# Nanobody design against a membrane lipoprotein

Target, a membrane lipoprotein (possibly a single domain of it): MQANDFVKKHILEHLIGLGLEHHTAIACADKGVEFYNRQVANARDPFKEACDYAGNIAMQRNAKFKYKSPTSKRQARQKRPQEAFKF

Starting nanobody, numbered sequentially along the chain: QVQLVESGGGLVRTGGSLRLSCAASGSTLIGSPVKWYRQAPGLQREWIATILLEGGTNYASSVEGRFTGSRENEETVYLYLNNLEPEDTAVYYCEVINLDTLRAYWGQGTQVTVSS

Backbone model:
């Protein structure tokens, strides 16, 4: 639960930061969390991939929305959603 | 309840500048991204800028290079409007999003009118 909330908040901030309406951003971030939780071990950049998945859904729902991928994050333990991933 | 008050709007001539502010009462803006929108009469609200948690900013292409957002303190952010054009005439709003509760709060807006 805490790990999902953490991932959701970061996807949500990214989408909101690019101008997406906040209700739509919440819905897309939920889809991004679902994607994040289904990723295989050793995904190269699991947060970026989940964010891009959410962003692509956002572009499908809003043709005016211009999605940009986040820059690669410096890794602390980003590939594990357990309590060990922290900011 | 968080209340937001936009201020700093007014009447300016083409090429002029204004500084808008978004001030929170009853809460802090720490931990919340702050978005700026504008709405011209008869048009849909247009996103123009976001001030991120880490101090970064994103802008819509229509205002990039002319508008600058910044955080002043824990309760206030600014939007600097430079090289204003008549097409910038609108009511300007800030929106604060609490990333923990997922609630969004809006101000009442401040009118910007740019004359030729």
């Amino acid at each position: 639960m805490q790990a999902n909330d953490f991932v959701k908040k970061h996807i949500l901030e990214h989408l909101i930061g690019l101008g997406l309406e906040h209700h739509t951003a919440i819905a897309c971030a939920d889809k991004g969390v679902e994607f994040y939780n289904r990723q295989v071990a050793n995904a190269r950049d699991p947060f970026k991939e989940a964010c891009d998945y959410a962003g692509n859904i956002a572009m499908q729902r809003n043709a005016k929305f211009k999605y940009k991928s986040p820059t690669s994050k410096r890794q602390a333990r980003q590939k594990r959603p357990q309590e060990a991933f922290k900011f | 309840q968080v209340q937001l008050v936009e201020s700093g709007g007014g009447l300016v001539r083409t090429g002029g500048s204004l500084r808008l502010s978004c001030a929170a009462s009853g809460s802090t803006l720490i931990g919340s991204p702050v978005k700026w929108y504008r709405q011209a009469p008869g048009l849909q609200r247009e996103w123009i800028a976001t001030i991120l948690l880490e101090g970064g900013t994103n802008y819509a292409s229509s205002v990039e290079g002319r508008f600058t957002g910044s955080r002043e303190n824990e309760e206030t952010v600014y939007l600097y409007l430079n090289n204003l054009e008549p097409e910038d005439t609108a009511v300007y709003y800030c929106e604060v999003i609490n990333l923990d509760t997922l609630r969004a709060y809006w101000g009442q807006g401040t009118q910007v009118t740019v004359s030729s």

All structures and binding effects described here are computer predictions, with nothing measured.

## CDR2 and CDR3 along the target's helices

L52K, in CDR2, is predicted to weaken binding greatly compared with the starting design. The binder's Leu52 rests against target Glu13, whereas the lysine design cannot be placed reliably on the target. A lysine might seem a natural partner for glutamate, but the result suggests that the leucine's shape and nonpolar surface matter more than an opposite charge.

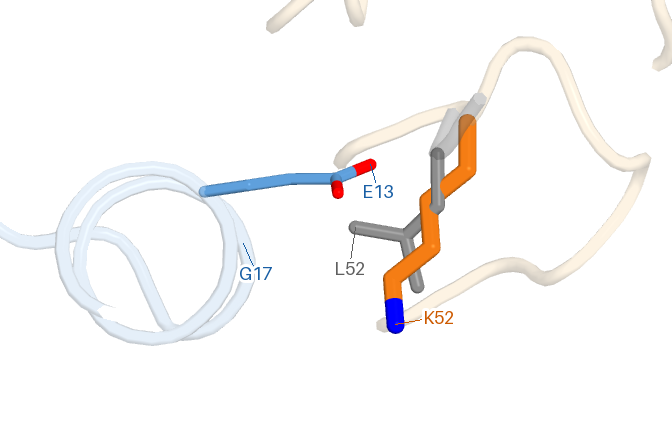
L52K overlaid on the earlier design's pose near target Glu13 and Gly17, with the old side chain gray, the new one orange and target residues blue. Only one of the repeated predictions is pictured each time, with dashes for its possible hydrogen bonds; the description keeps to bonds found in a majority of the models.

With I97V, in CDR3, predicted binding is essentially unchanged. The binder's Ile97 lies against target Ile16, and valine keeps that hydrophobic contact while also meeting target His22. Either branched side chain appears adequate, and the starting design remains the current lead.

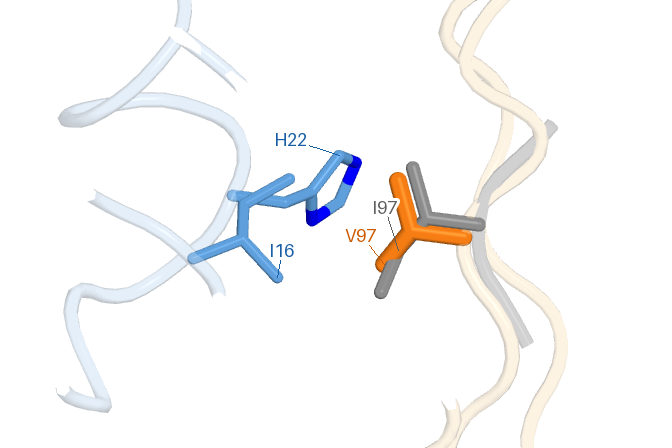
I97V with target Ile16 and His22.

A104M, further along CDR3, also leaves predicted binding about where it was. Alanine and methionine both touch target His22, and in the methionine design the binder's Ile97 reaches that histidine too. The longer side chain finds no new partner of its own, so alanine stays.

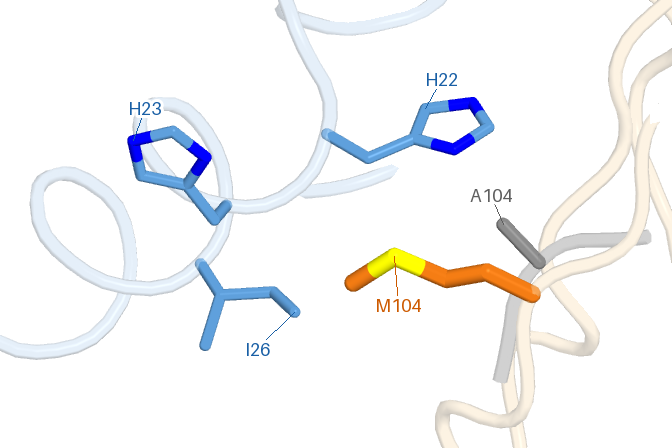
A104M with target His22, His23 and Ile26.

N98D is predicted to weaken binding. Neither asparagine nor aspartate at this CDR3 position makes a lasting contact with the target, so direct interactions do not explain the loss. The added charge might disturb the loop that presents the neighboring binder residues Ile97 and Leu99.

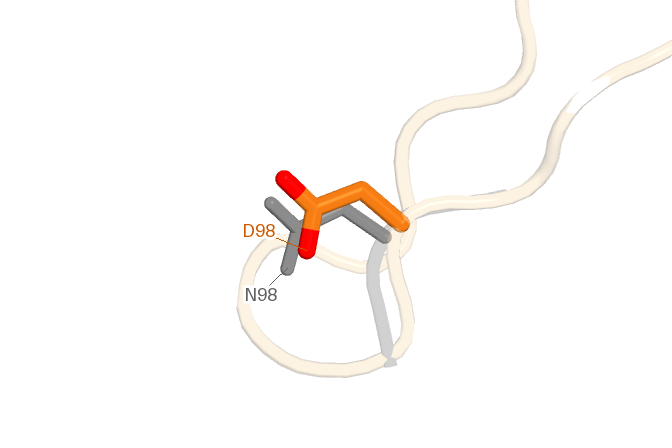
N98D, with no target residue near enough to be drawn.

For L99F, the prediction is much weaker binding. The binder's Leu99 nestles against Lys9, Leu12 and Glu13 on a target helix, where even the charged residues offer stretches of hydrocarbon. With phenylalanine, the modelled complex becomes uncertain. The rigid ring is hydrophobic too, but is probably too bulky for this space.

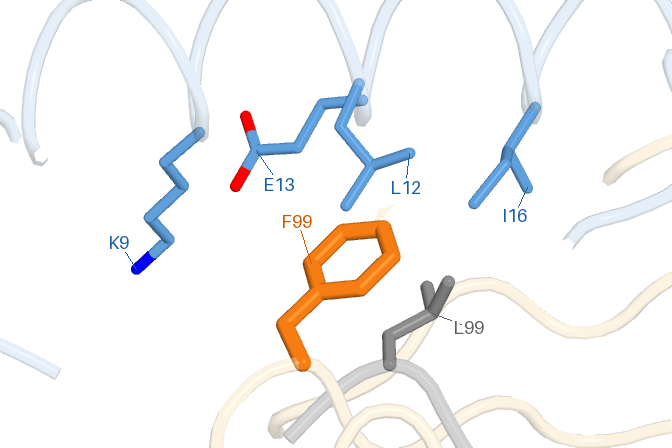
L99F with target Lys9, Leu12, Glu13 and Ile16.

D100P is expected to weaken binding sharply. Asp100 in CDR3 forms a salt bridge with target Lys9, and the proline design has no dependable binding geometry. Proline both removes the negative charge and restricts the backbone, and either effect could be responsible.

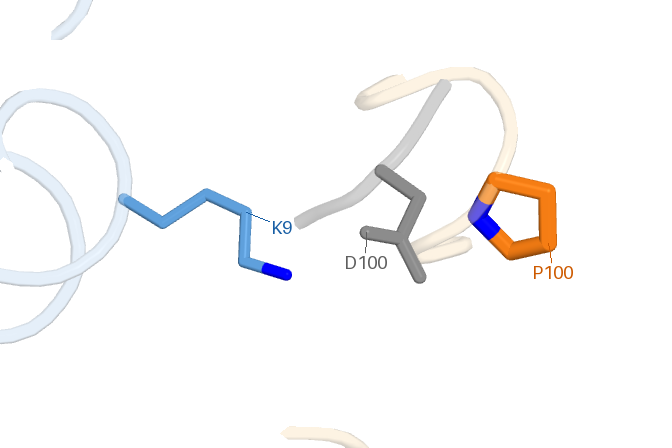
D100P overlaid on the earlier design's pose, with target Lys9.

L102N is predicted to weaken binding. The binder's Leu102 makes a hydrophobic contact with target Ile26, while the asparagine design yields no trustworthy arrangement. An amide is similar in size to leucine's side chain, but an isoleucine offers it no hydrogen bonds, which likely accounts for the loss. The starting design is still the current lead.

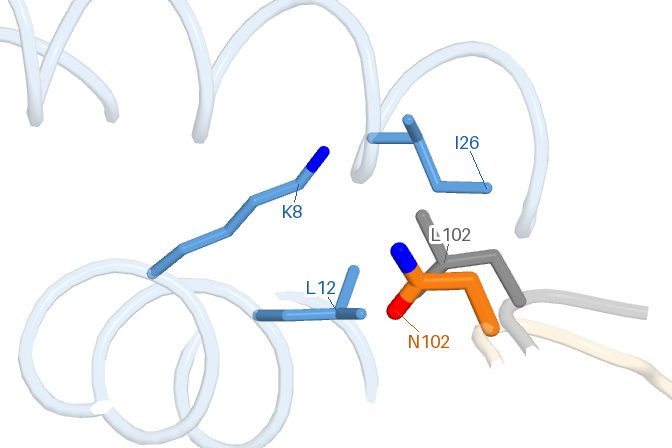
L102N with target Lys8, Leu12 and Ile26.

## CDR2 and the surroundings of target His22

L53V, in CDR2, is predicted to strengthen binding, and this design becomes the current lead. Like leucine, valine touches target Glu13 and hydrogen-bonds to it through the binder's backbone. The differences lie nearby: the binder's Pro33 now meets Glu13, and a hydrogen bond to the backbone of target Ile16 passes from the binder's Thr50 to its Lys35. A smaller residue may let the nanobody settle against the helix a little differently.

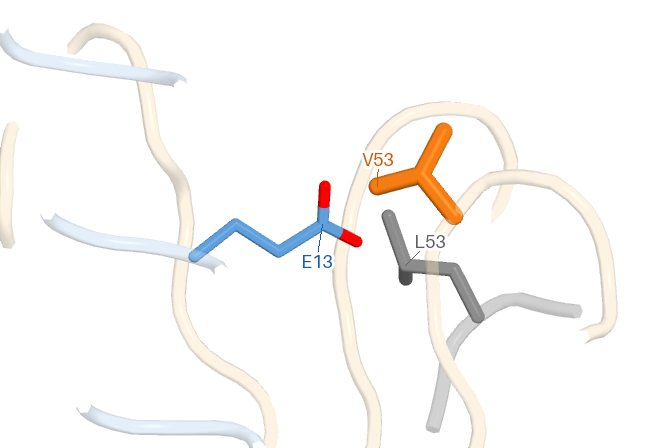
L53V with target Glu13.

Adding E54R to the current lead weakens predicted binding considerably. The binder's Glu54 has no persistent target partner, but arginine brings a positive charge close to target Arg80. The hydrogen bond to target Ile16 also reverts from Lys35 to Thr50. Repulsion between the arginines is a plausible cause, so a position without contacts may still be sensitive to charge.

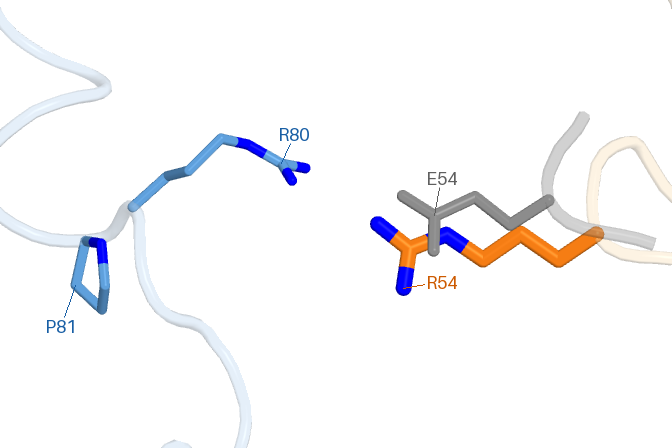
E54R with target Arg80 and Pro81.

E95D, at the base of CDR3, is predicted to weaken binding. Both acids only graze target His22. Elsewhere, the binder's Gln44 gains a hydrogen bond to target Lys64 and its Ile97 touches His22, while Thr50 again replaces Lys35 as the partner of target Ile16. The shorter acid may support Lys35 less well, although the contacts do not establish this.

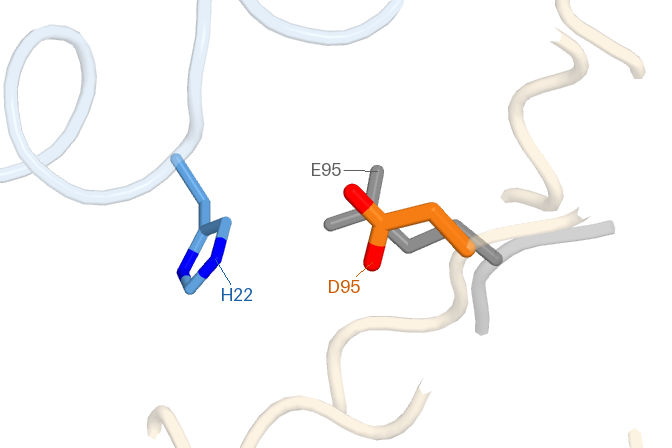
E95D with target His22.

A104G makes no appreciable difference to predicted binding. Without the methyl group, the binder's contact with target His22 becomes marginal. Since glycine, alanine and methionine all fare similarly, this contact probably contributes little, and the current lead keeps alanine.

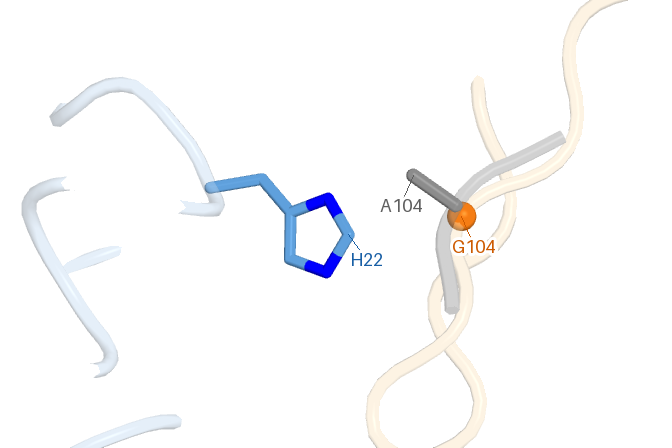
A104G with target His22.

L52I is predicted to weaken binding severely. Where leucine lies against target Glu13, isoleucine touches target Phe35, Glu49 and Asp52 and makes a backbone hydrogen bond to Asn56, because the whole nanobody is modelled in a different position. Isoleucine is as hydrophobic as leucine but branches closer to the backbone. Taken with L52K, this suggests that the original fit depends on leucine's particular shape.

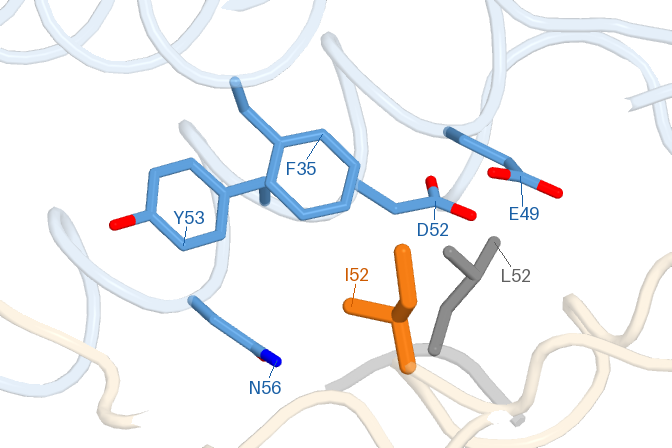
L52I with target Phe35, Glu49, Asp52, Tyr53 and Asn56, the earlier binder being overlaid on the new pose.

Under V53A, predicted binding holds roughly level. Alanine loses valine's side-chain contact with target Glu13 but keeps the backbone hydrogen bond. That bond therefore seems the more important interaction, and both small residues appear to suit the position better than leucine. Valine is carried forward.

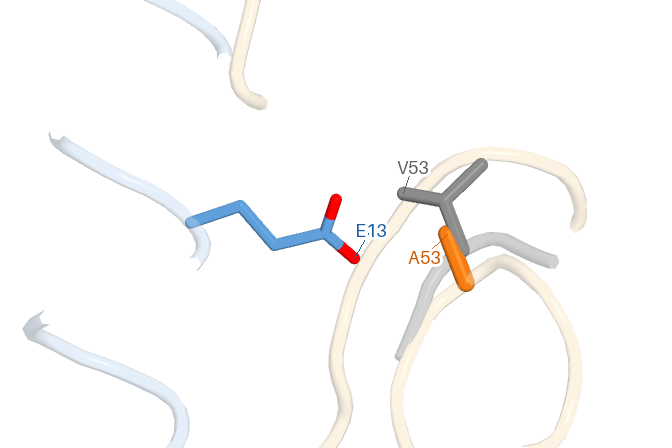
V53A with target Glu13.

## The target's backbone from Ile16 to Leu20

K35H, in CDR1, is expected to weaken binding greatly. In the current lead, Lys35 lies along target Ile16 and Gly19 and hydrogen-bonds to the backbone of Ile16 and Leu20, where a helix gives way to a loop. The histidine design cannot be positioned with any certainty. Carbonyl groups exposed at a helix end suit a positively charged donor, and the shorter, mostly neutral histidine probably cannot fill that role.

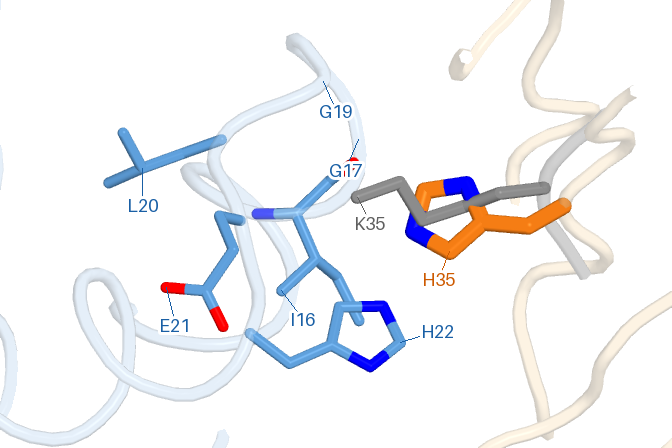
K35H with target Ile16, Gly17, Gly19, Leu20, Glu21 and His22.

K35S likewise brings a large drop in predicted binding. Serine only brushes target Ile16 and makes none of lysine's hydrogen bonds. The binder's Thr50 shifts its bond from target Gly17 to Ile16, and Leu52 loses touch with target Glu13. New contacts from the binder's Glu95 and Ile97 to target His22 do not compensate. Both substitutions point to a need for lysine's reach and charge.

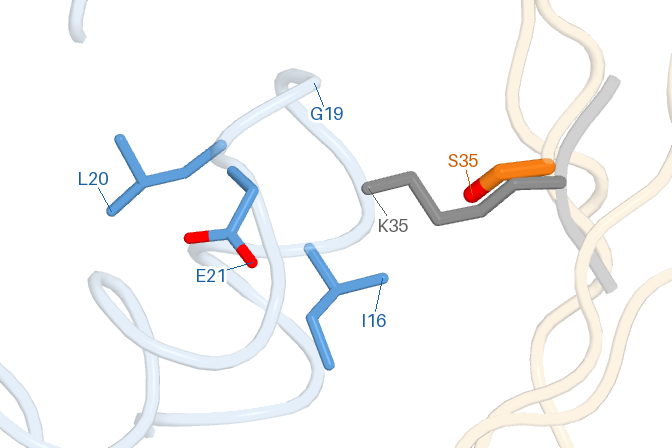
K35S with target Ile16, Gly19, Leu20 and Glu21.

T50V, in CDR2, is predicted to weaken binding markedly. The binder's Thr50 sits against target Gly17 and hydrogen-bonds to its backbone, whereas the valine design has no well-defined placement. Valine is nearly the same shape but has a methyl in place of the hydroxyl, so the lost hydrogen bond is the likeliest explanation.

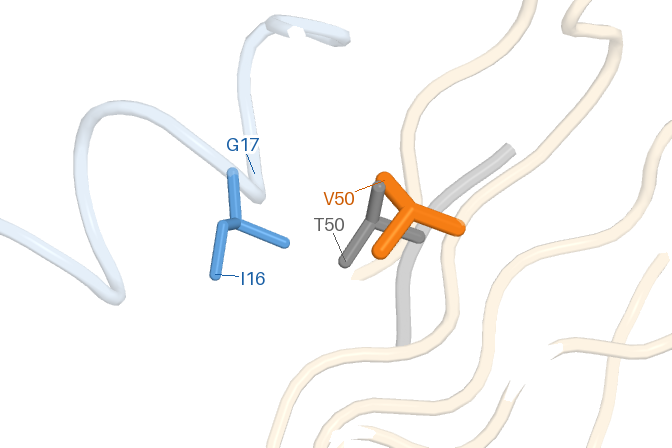
T50V with target Ile16 and Gly17.

## CDR1 and CDR3 beside target Lys9 and Glu13

D100E has little effect on predicted binding. Glutamate preserves the salt bridge that the binder's aspartate makes with target Lys9, whose flexible side chain can presumably adapt to either length. Aspartate is retained.

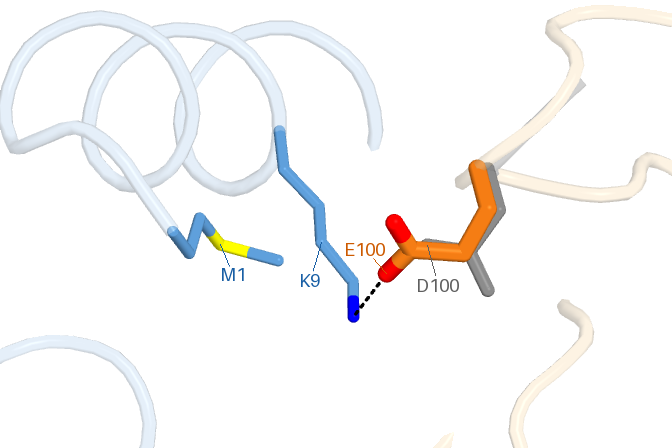
D100E with target Met1 and Lys9.

P33V, in CDR1, is predicted to strengthen binding, making this design the current lead. Proline and valine both lie against target Glu13 and Ile16, and the only added contact is between the binder's Ile97 and target His22. That contact also appears in designs that bring no gain, so it is unlikely to be the whole reason. Valine may fit the helix more snugly or free the binder's backbone from proline's constraint.

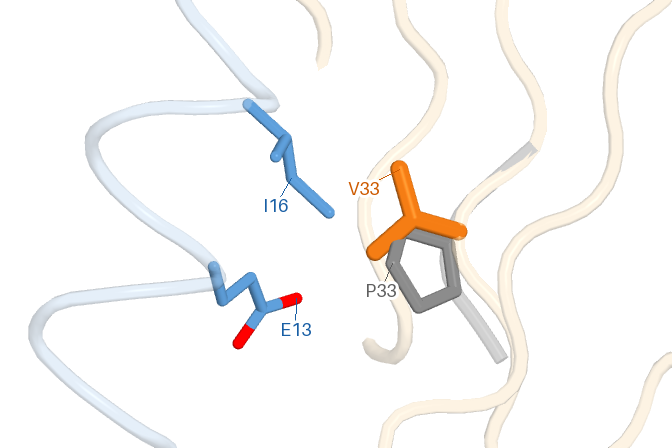
P33V with target Glu13 and Ile16.

L99V is predicted to weaken binding relative to this new lead. The binder's leucine spans target Lys9, Leu12 and Glu13, but valine reaches only Lys9. With valine apparently too short and phenylalanine too bulky, leucine seems well matched to this patch and is kept.

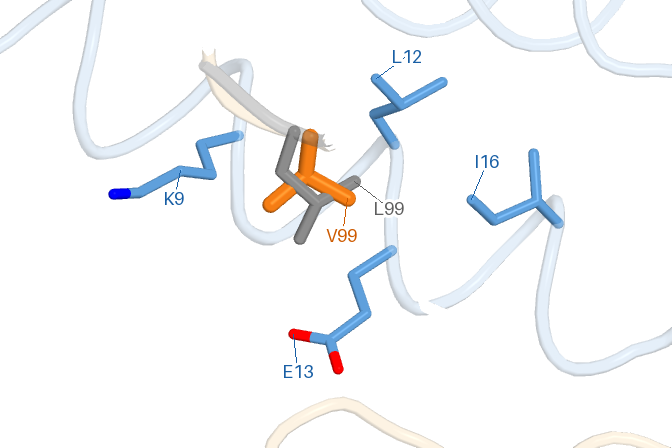
L99V with target Lys9, Leu12, Glu13 and Ile16.

## The resulting interface

The best design overall is P33V/L53V. It is predicted to bind much more strongly than the starting nanobody, and its interface is modelled with confidence.

Final sequence: QVQLVESGGGLVRTGGSLRLSCAASGSTLIGSVVKWYRQAPGLQREWIATILVEGGTNYASSVEGRFTGSRENEETVYLYLNNLEPEDTAVYYCEVINLDTLRAYWGQGTQVTVSS

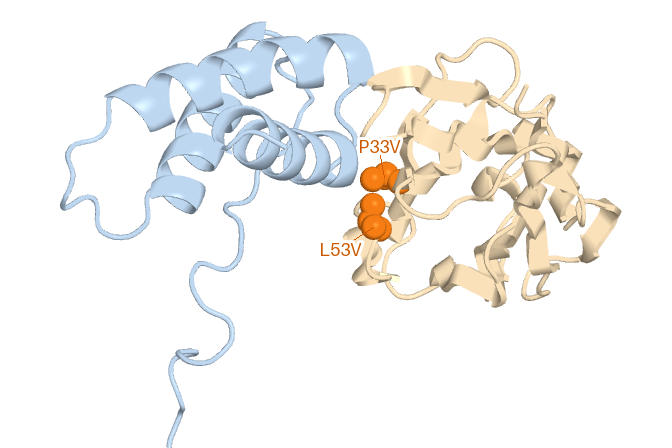
The whole final complex, with the target pale blue, the binder pale orange and the side chains that differ from the start shown as orange spheres.

## What the target wants from a binder

The predictions favor a binder that hydrogen-bonds to the target's backbone where the helix ends. That calls for a long, positively charged Lys35 directed at target Ile16 and Leu20, and for the Thr50 hydroxyl at target Gly17. The binder's Trp47 covers target Leu18 and Gly19, and its Asn58 also bonds to Gly17, though neither is tested by substitution.

Along the helices, the predictions favor closely fitted aliphatic side chains. These are leucine at binder positions 52, 99 and 102, valine at 33, and isoleucine or valine at 97. Position 53 does best with a small residue, valine or alanine, whose backbone bonds to target Glu13. Position 100 suits either acid as a partner for target Lys9, while 104 accepts a range of sizes.

The changes to avoid are shortening binder Lys35, removing the Thr50 hydroxyl, reshaping Leu52 or Leu99, making position 102 polar and placing proline at 100. Residues with little or no target contact also need care: the predictions prefer to keep the binder's Glu95 and Asn98, and disfavor a positive charge at position 54, close to target Arg80.